The starting design is an antibody Fv set against a DUF3783 domain-containing protein from Eubacteriales.

Target: MREMVLYYNTVQNPNVAKLKGVLVRMGVRIKNITPEQVTQTVGYLAGIEGYPESEIPEVLPVIEEEMLVMRGFTSRRMDELLMNLRKAGVPKIALKAVVTESNCGWSFYHLYEEIREEHKKMSL

Starting design: VH: EVQLVESGGGLVQPGGSLRLSCAASGFTFSDRYIHWVRQAPGKGLEWVGLINTLSGKTIYDPKFQDRATISADNSKNTAYLQMNSLRAEDTAVYYCARQRGVALDYWGQGTLVTVSS VL: DIQMTQSPSSLSASVGDRVTITCRASRDVGDFFNWYQQKPGKAPKVLIYYAKRLEEGVPSRFSGSGSGTDYTLTISSLQPEDFATYYCLQLFRRPLTFGQGTKVEIK

Modelled complex:
């Protein structure tokens, strides 16, 4: 698998240029996820064959947080990415995930809700 | 603390108009969907429409589209519902609610509009 | 319009009973579907969103299940404070539509 990041950011994120600079230097593909795309499957957004475009609801789900979803990384490369982000001055991104066989068919919004709930439990 | 407070309800004659307010606090108002939902006495819930406070875009139930206007003033953290050509069947408690994800997670207490001669 | 049909319209149950309320949408709503509780004189309160997710602060005796057109709210052990009317809502297409409501009375 080719290394790729599905990246969703907030309107007021000043660290986007730094984050993207790290990804470019590491040779990682970047897919920017827009609010209009959050109901598409992770597999569709990652360009994986077999995941067709989904019908879009008229009222879009609201995602309020930055999200970084990694595809095709080894554990070593994932650690390298996180270290390089820290060295570049990018604050820790709370909502991170890896593309898996089980979540590939989930919408991006479904994945968001899943990792947000898991992160909240760990913070309690 | 997230709060929504509706106001502007009251007694109105048929054919009249009314502007309801939804004052918001405790969250970022300007990047949000705000919904209007009404409930006639003893009846169920009925969606009227929404506004995206970031873009100003509105979406309505088609049956209200010709006589309802939803707006927002981000400097006041307030959404509005203007209803014209009121009829007896518009008698209801009117709620505003914010959207989080796909949920309407906070609702105001409602404001009663009574349309009667 | 997407029609949302709840069943039953009303029920009476004892404290401790398992209560099941169903909601059928006239088309697939893609899990853009919520359950709300409303007590007399109060605004509705979301219990379950995105078909199955429990809202923060809602007791774990509430759960949602189903997909596509058929959805279920379950109260595993009914409590006195669960006396209320319950509504389903679809958020897939305008107009957003609620079910007609299910009134739950405690014996």
């Amino acid at each position: 698998m080719r290394e790729m990041v599905l990246y969703y950011n907030t309107v007021q994120n000043p660290n986007v240029a730094k984050l993207k600079g790290v990804l470019v230097r590491m040779g990682v593909r970047i897919k920017n996820i827009t609010p209009e795309q959050v109901t598409q499957t992770v597999g569709y957004l990652a360009g994986i064959e077999g995941y067709p475009e989904s019908e879009i609801p008229e009222v879009l789900p609201v995602i309020e947080e930055e999200m970084l979803v990694m595809r095709g990384f080894t554990s070593r490369r994932m650690d390298e990415l996180l270290m390089n982000l820290r060295k570049a001055g990018v604050p820790k991104i709370a909502l991170k995930a890896v593309v898996t066989e089980s979540n590939c068919g989930w919408s991006f919004y479904h994945l968001y809700e899943e990792i947000r709930e898991e992160h909240k439990k760990m913070s309690l | 603390e997230v709060q929504l407070v509706e106001s502007g309800g009251g007694l109105v004659q048929p054919g009249g108009s009314l502007r309801l307010s939804c004052a918001a606090s405790g969250f970022t108002f300007s990047d949000r969907y705000i919904h209007w939902v009404r409930q006639a006495p003893g009846k169920g819930l009925e969606w009227v429409g929404l506004i995206n406070t970031l873009s100003g875009k509105t979406i309505y139930d088609p049956k209200f589209q010709d006589r309802a206007t939803i707006s927002a003033d981000n400097s006041k953290n307030t959404a509005y519902l203007q209803m014209n050509s009121l009829r007896a069947e518009d008698t209801a408690v009117y709620y505003c609610a914010r959207q989080r994800g796909v949920a309407l997670d906070y609702w105001g207490q409602g404001t009663l509009v009574t349309v009667s001669s | 319009d997407i029609q949302m049909t709840q069943s039953p319209s009303s029920l009476s149950a004892s404290v401790g009973d398992r209560v099941t309320i169903t909601c059928r949408a006239s088309r697939d709503v893609g899990d853009f579907f919520n359950w709300y509780q409303q007590k007399p004189g109060k605004a509705p309160k979301v219990l379950i969103y995105y078909a199955k997710r429990l809202e923060e602060g809602v007791p774990s005796r509430f759960s949602g299940s189903g997909s596509g057109t058929d959805y279920t709210l379950t109260i595993s052990s009914l409590q006195p404070e669960d006396f209320a009317t319950y509504y389903c809502l679809q958020l897939f297409r305008r107009p957003l539509t609620f079910g007609q409501g299910t009134k739950v009375e405690i014996k």

HC and LC mark the binder's heavy and light chains, each numbered sequentially; residues without a chain label are the target's. CDR-H3 and CDR-L3 lie along an acidic target loop running from E55 to E64, while CDR-L2 and its neighbors face a helix spanning Y109 to K120. All structures and effects here come from computation, not experiment.

What does HC I59->T / HC R100->Y / LC F92->T do to the starting design? Predicted binding is far weaker. In CDR-H2, HC I59 only grazes E58; in CDR-H3, HC R100 sits near the like-charged R116; and in CDR-L3, LC F92 rests against E55 and P57. The candidate cannot be placed reliably, so the cause is unclear, though threonine offers much less surface than phenylalanine.

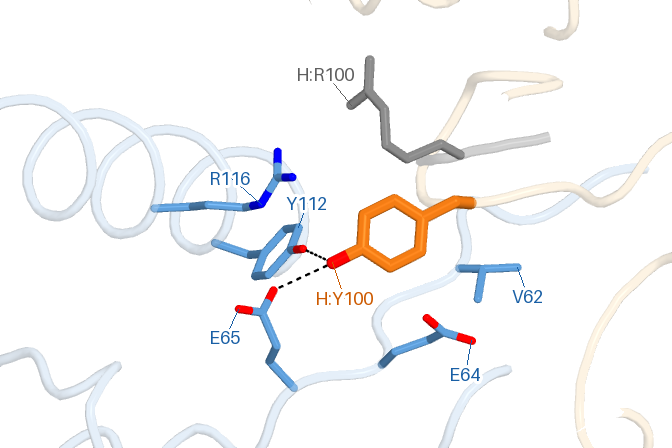
HC R100->Y near target V62, E64, Y112 and R116, with the old side chain gray, the new one orange and the target blue. In every panel, a dashed line is a polar contact in that particular model; some don't hold up in repeat predictions, and the text doesn't count them.

How does HC R100->K / HC G101->S fare? Predicted affinity falls sharply. The lysine leaves R116 and just reaches E64. The serine keeps glycine's backbone hydrogen bond to V62 and adds contact with Y109. However, hydrogen bonds from HC V102 to Y109 and LC Y50 to S107 disappear, suggesting a looser fit around the start of the helix.

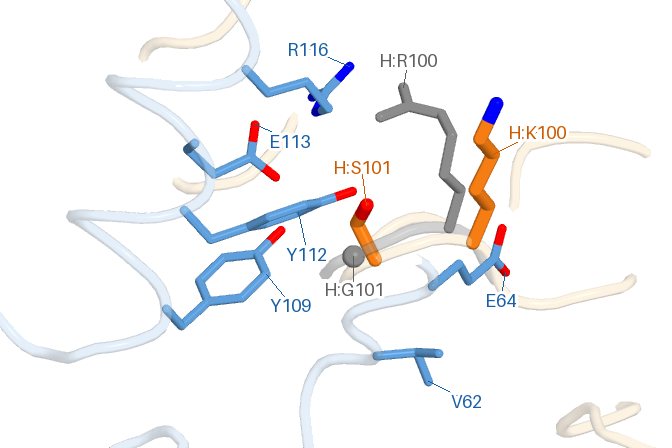
HC R100->K / HC G101->S with target V62, E64, Y109, E113 and R116.

What follows from LC Y50->R / LC L91->I? It is predicted to diminish binding greatly. In CDR-L2, the arginine bonds with H110 and forms a salt bridge to E113, but gives up tyrosine's contacts with S107 and Y109. The CDR-L3 isoleucine presses closer to V59. Meanwhile CDR-H3 loses its bonds to V62 and Y109, which may outweigh the new charge pair.

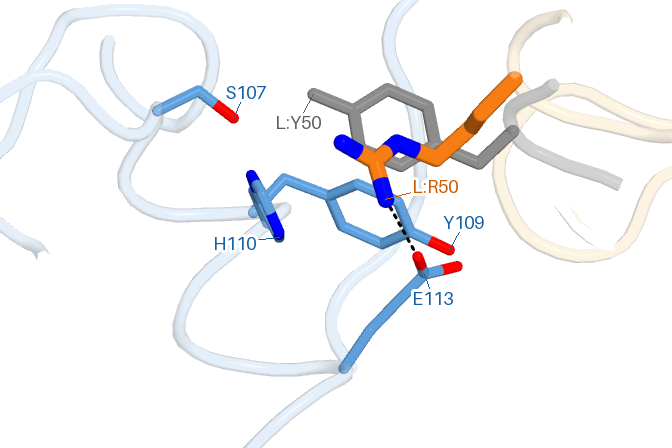
LC Y50->R with target S107, Y109, H110 and E113.

And LC R53->Y / LC L96->F? This candidate is predicted to bind much more weakly. In CDR-L2, tyrosine lies along the helix and hydrogen-bonds to E114, but cannot replace arginine's salt bridges to E114 and E117. The larger CDR-L3 residue meets E58 and V59, while HC Q99 and HC G101 lose their bonds to the target loop's backbone, possibly through crowding.

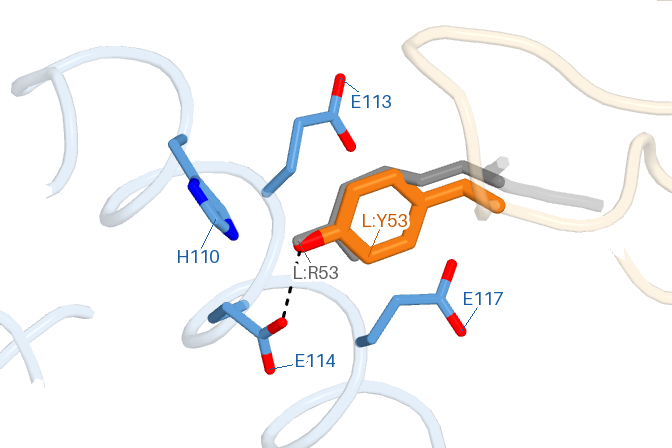
LC R53->Y with target H110, E113, E114 and E117.

What about HC G101->S / HC V102->S? Predicted affinity rises, and this becomes the current lead. HC S101 retains the V62 backbone bond and adds hydrogen bonds to Y109 and E113. HC S102 gives up valine's contact with P61 but touches and hydrogen-bonds to Y109, which LC F32 now reaches too. Small hydroxyl side chains seem to suit this polar spot. Since HC S101 fared poorly alongside HC K100, its context probably matters.

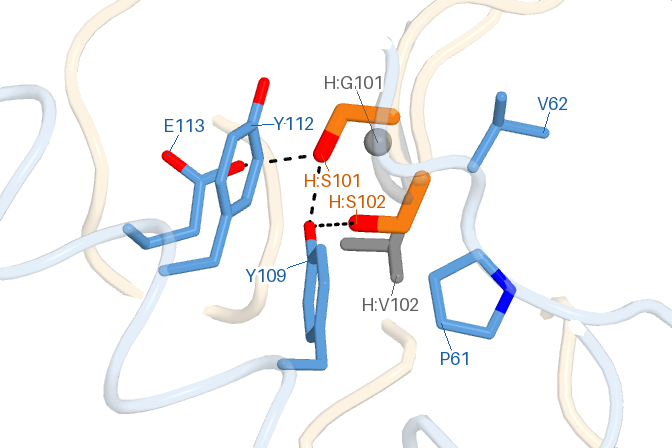
HC G101->S / HC V102->S with target P61, V62, Y109 and E113.

How does the current lead respond to HC R32->N / HC S102->W? Predicted binding becomes far weaker. The neutral asparagine in CDR-H1 forfeits the salt bridge to E64. Tryptophan spreads across T39, P57, L60, P61 and Y109, but serine's hydrogen bond goes, and LC F32 and LC Y50 both lose Y109. The big ring appears to gain contact at its neighbors' expense.

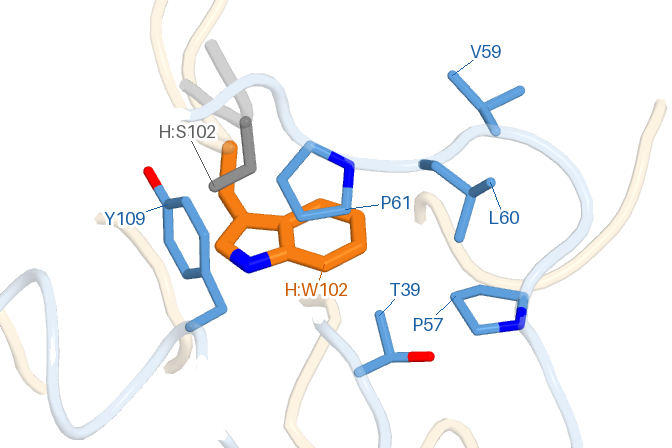
HC S102->W with target T39, P57, L60, P61 and Y109.

What happens with LC Y49->R / LC Y50->Q? Predicted affinity decreases steeply. In the current lead, the framework residue LC Y49 hydrogen-bonds to E113 and R116, and LC Y50 covers Y109 and H110. No dependable placement emerges for the candidate, so it is only an inference that the helix needs these rings.

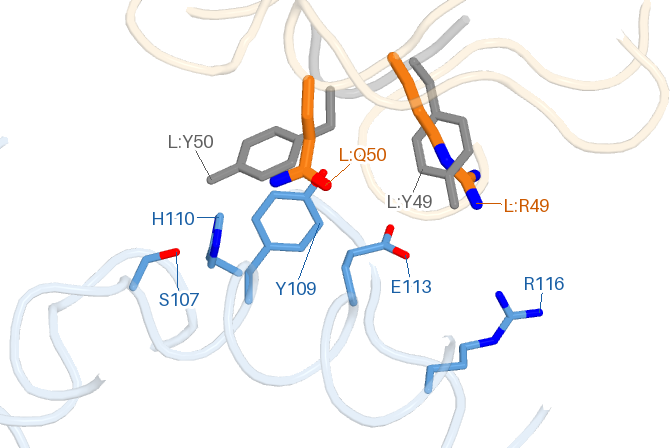
LC Y49->R / LC Y50->Q with target Y109, H110, E113 and R116.

Where does HC Q99->S / HC S102->I lead? To much weaker predicted binding. Serine is probably too short to make glutamine's bond to the L60 backbone. Isoleucine touches P61 but has no hydroxyl to offer Y109. Between them, HC S101 loses V62 and E113, so much of CDR-H3's hydrogen bonding comes undone.

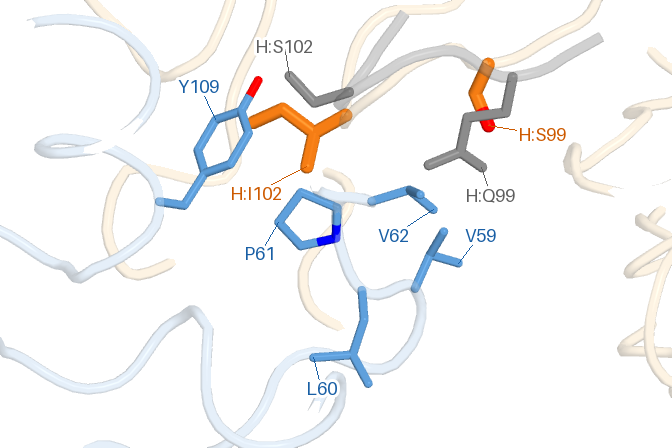
HC Q99->S / HC S102->I with target L60, P61, V62 and Y109.

What is the effect of LC Y50->L / LC L96->Y? It is predicted to diminish binding severely. The mutations remove the ring lying against Y109 and H110 and add one where leucine meets V59. The candidate's position is too uncertain for contacts to explain the result.

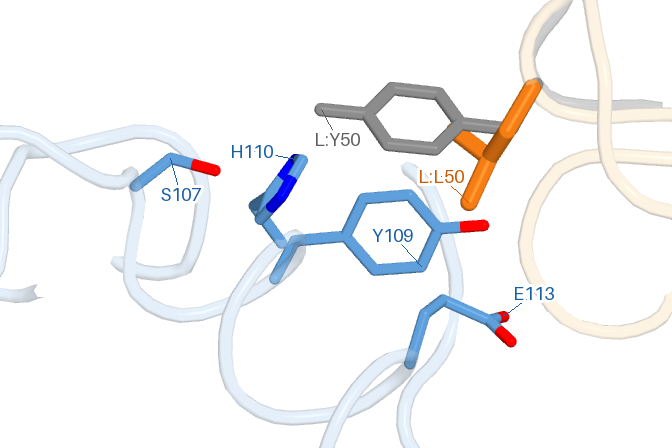
LC Y50->L, laid onto the earlier design's pose, with target S107, Y109, H110 and E113.

How does HC Y33->N / LC L91->M / LC R93->K compare? It is predicted to bind more tightly, and all three mutations are carried forward. In CDR-H1, asparagine only brushes V59, which tyrosine lay against. In CDR-L3, methionine stays as marginal as leucine, while lysine drops arginine's salt bridge to E55 and hydrogen bond to the I56 backbone. These thinner contacts do not explain the gain.

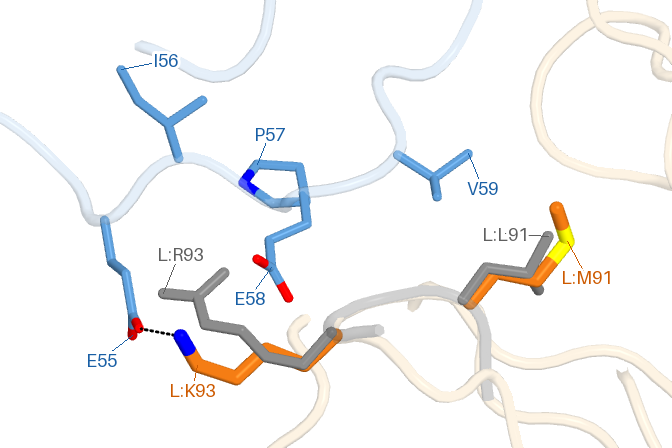
LC L91->M / LC R93->K with target E55, I56, P57, E58 and V59.

What comes of LC Y49->F / LC Y50->N / LC F92->L? Predicted affinity falls a long way. Phenylalanine still touches E113 but, lacking a hydroxyl, cannot bond to it or R116. Asparagine hardly reaches Y109, and HC S102 loses that residue too. The leucine preserves phenylalanine's contacts with E55, P57 and E58, so the trouble more likely lies at the helix, despite a new salt bridge from HC R100 to E113.

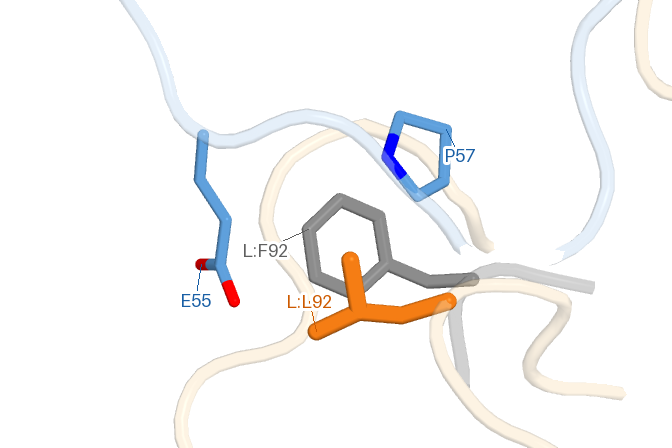
LC F92->L with target E55 and P57.

And HC R100->H / LC Y50->L? Predicted binding is again far weaker. Histidine turns the like-charge encounter with R116 into a hydrogen bond, but LC Y49 loses its own bond there. Leucine keeps Y109 and lets go of H110, while HC S102 parts from Y109. One improved pairing apparently cannot offset the disruption around it.

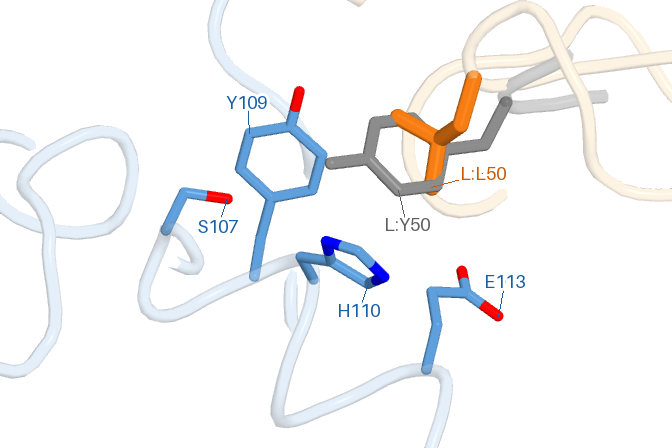
LC Y50->L with target S107, Y109, H110 and E113.

What does HC R100->K / HC S102->I bring? A large decrease in predicted affinity. Lysine again trades proximity to R116 for a faint touch on E64. Isoleucine contacts P61 and Y109 without serine's hydrogen bond, and HC S101 loses its bond to E113. Nonpolar contact seems a poor substitute for this polar network.

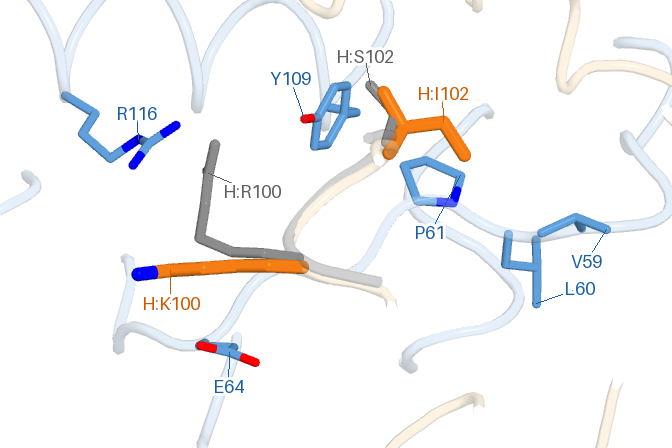
HC R100->K / HC S102->I with target P61, E64, Y109 and R116.

How does HC S101->W / LC Y50->K turn out? The pair is predicted to bind far more weakly. Tryptophan lies against Y109 and E113 but loses serine's bonds to V62 and E113. Lysine only skims S107 and H110, and LC Y49 comes off E113. HC D31 also approaches the like-charged E64, suggesting that the binder has shifted unfavorably.

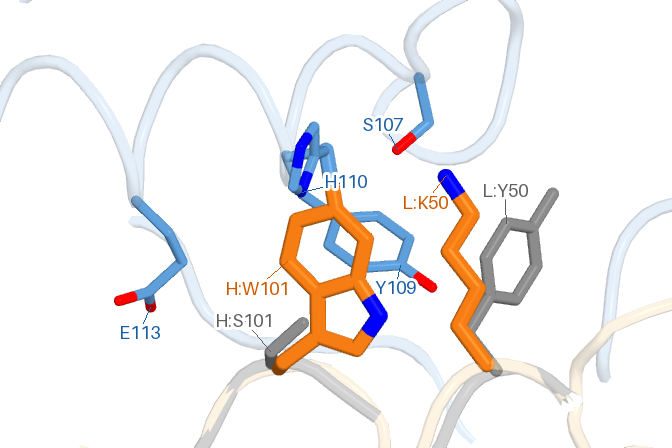
HC S101->W / LC Y50->K, with the old binder laid onto the new pose, near target S107, Y109, H110 and E113.

What does LC G30->N / LC R94->V do? It is predicted to boost binding and becomes the current lead. In CDR-L1, asparagine lightly touches E55, where glycine made no lasting contact. In CDR-L3, valine keeps arginine's backbone bond and close contact with E58 but not its salt bridge, which LC K93 takes over. One positive partner may be enough for E58, though neither mutation can be credited alone.

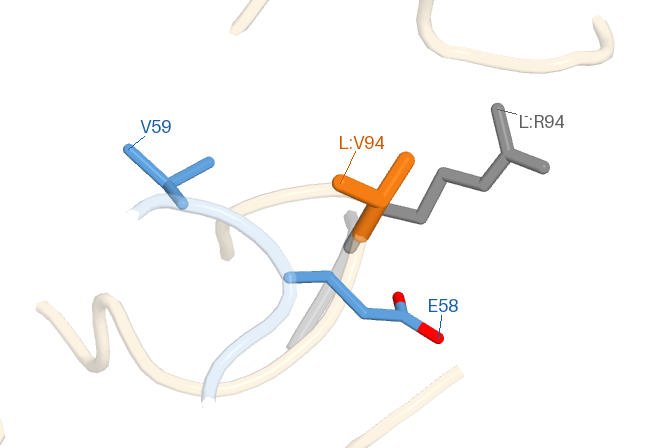
LC R94->V with target E58 and V59.

That candidate is the best overall, with a confidently modelled interface and far stronger predicted binding than the start. It carries HC Y33->N / HC G101->S / HC V102->S / LC G30->N / LC L91->M / LC R93->K / LC R94->V.

Final design: VH: EVQLVESGGGLVQPGGSLRLSCAASGFTFSDRNIHWVRQAPGKGLEWVGLINTLSGKTIYDPKFQDRATISADNSKNTAYLQMNSLRAEDTAVYYCARQRSSALDYWGQGTLVTVSS VL: DIQMTQSPSSLSASVGDRVTITCRASRDVNDFFNWYQQKPGKAPKVLIYYAKRLEEGVPSRFSGSGSGTDYTLTISSLQPEDFATYYCLQMFKVPLTFGQGTKVEIK

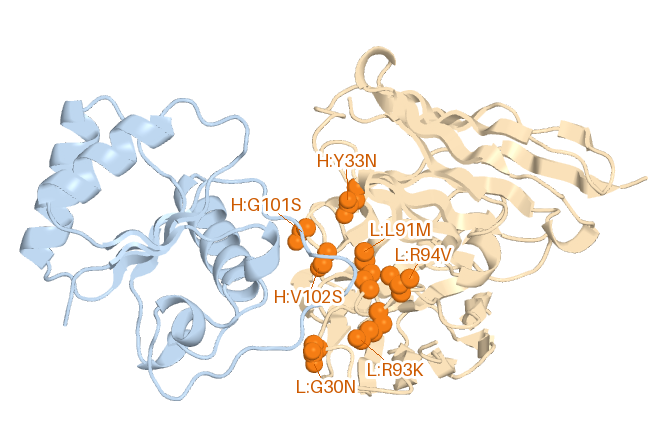
The whole final complex, with the target pale blue, the binder pale orange and the side chains that differ from the start as orange spheres.

Mutations always came in groups, so advice on any single position is an inference. At the target helix, the predictions favor small hydroxyl side chains at HC 101 and HC 102, bonding to Y109 and E113, beside tyrosines at LC 49 and LC 50. Along the target loop, they favor backbone hydrogen bonds to E58, L60 and V62, from CDR-L3, HC Q99 and HC S101 respectively, with nonpolar cover for P57, V59 and P61 from LC F32, LC F92, LC L96 and HC L50. Target glutamates pair with positive residues at HC 32, LC 27, LC 53 and LC 93, and LC E56 meets K120.

The predictions argue against bulky nonpolar residues at HC 101 or HC 102, aromatic rings at LC 96, and replacing LC Y50. Every candidate that replaced HC R100 also fared poorly, despite its nearness to R116. Above all, they disfavor buying a new contact at the cost of the hydrogen bonds around Y109, E113 and the target loop's backbone.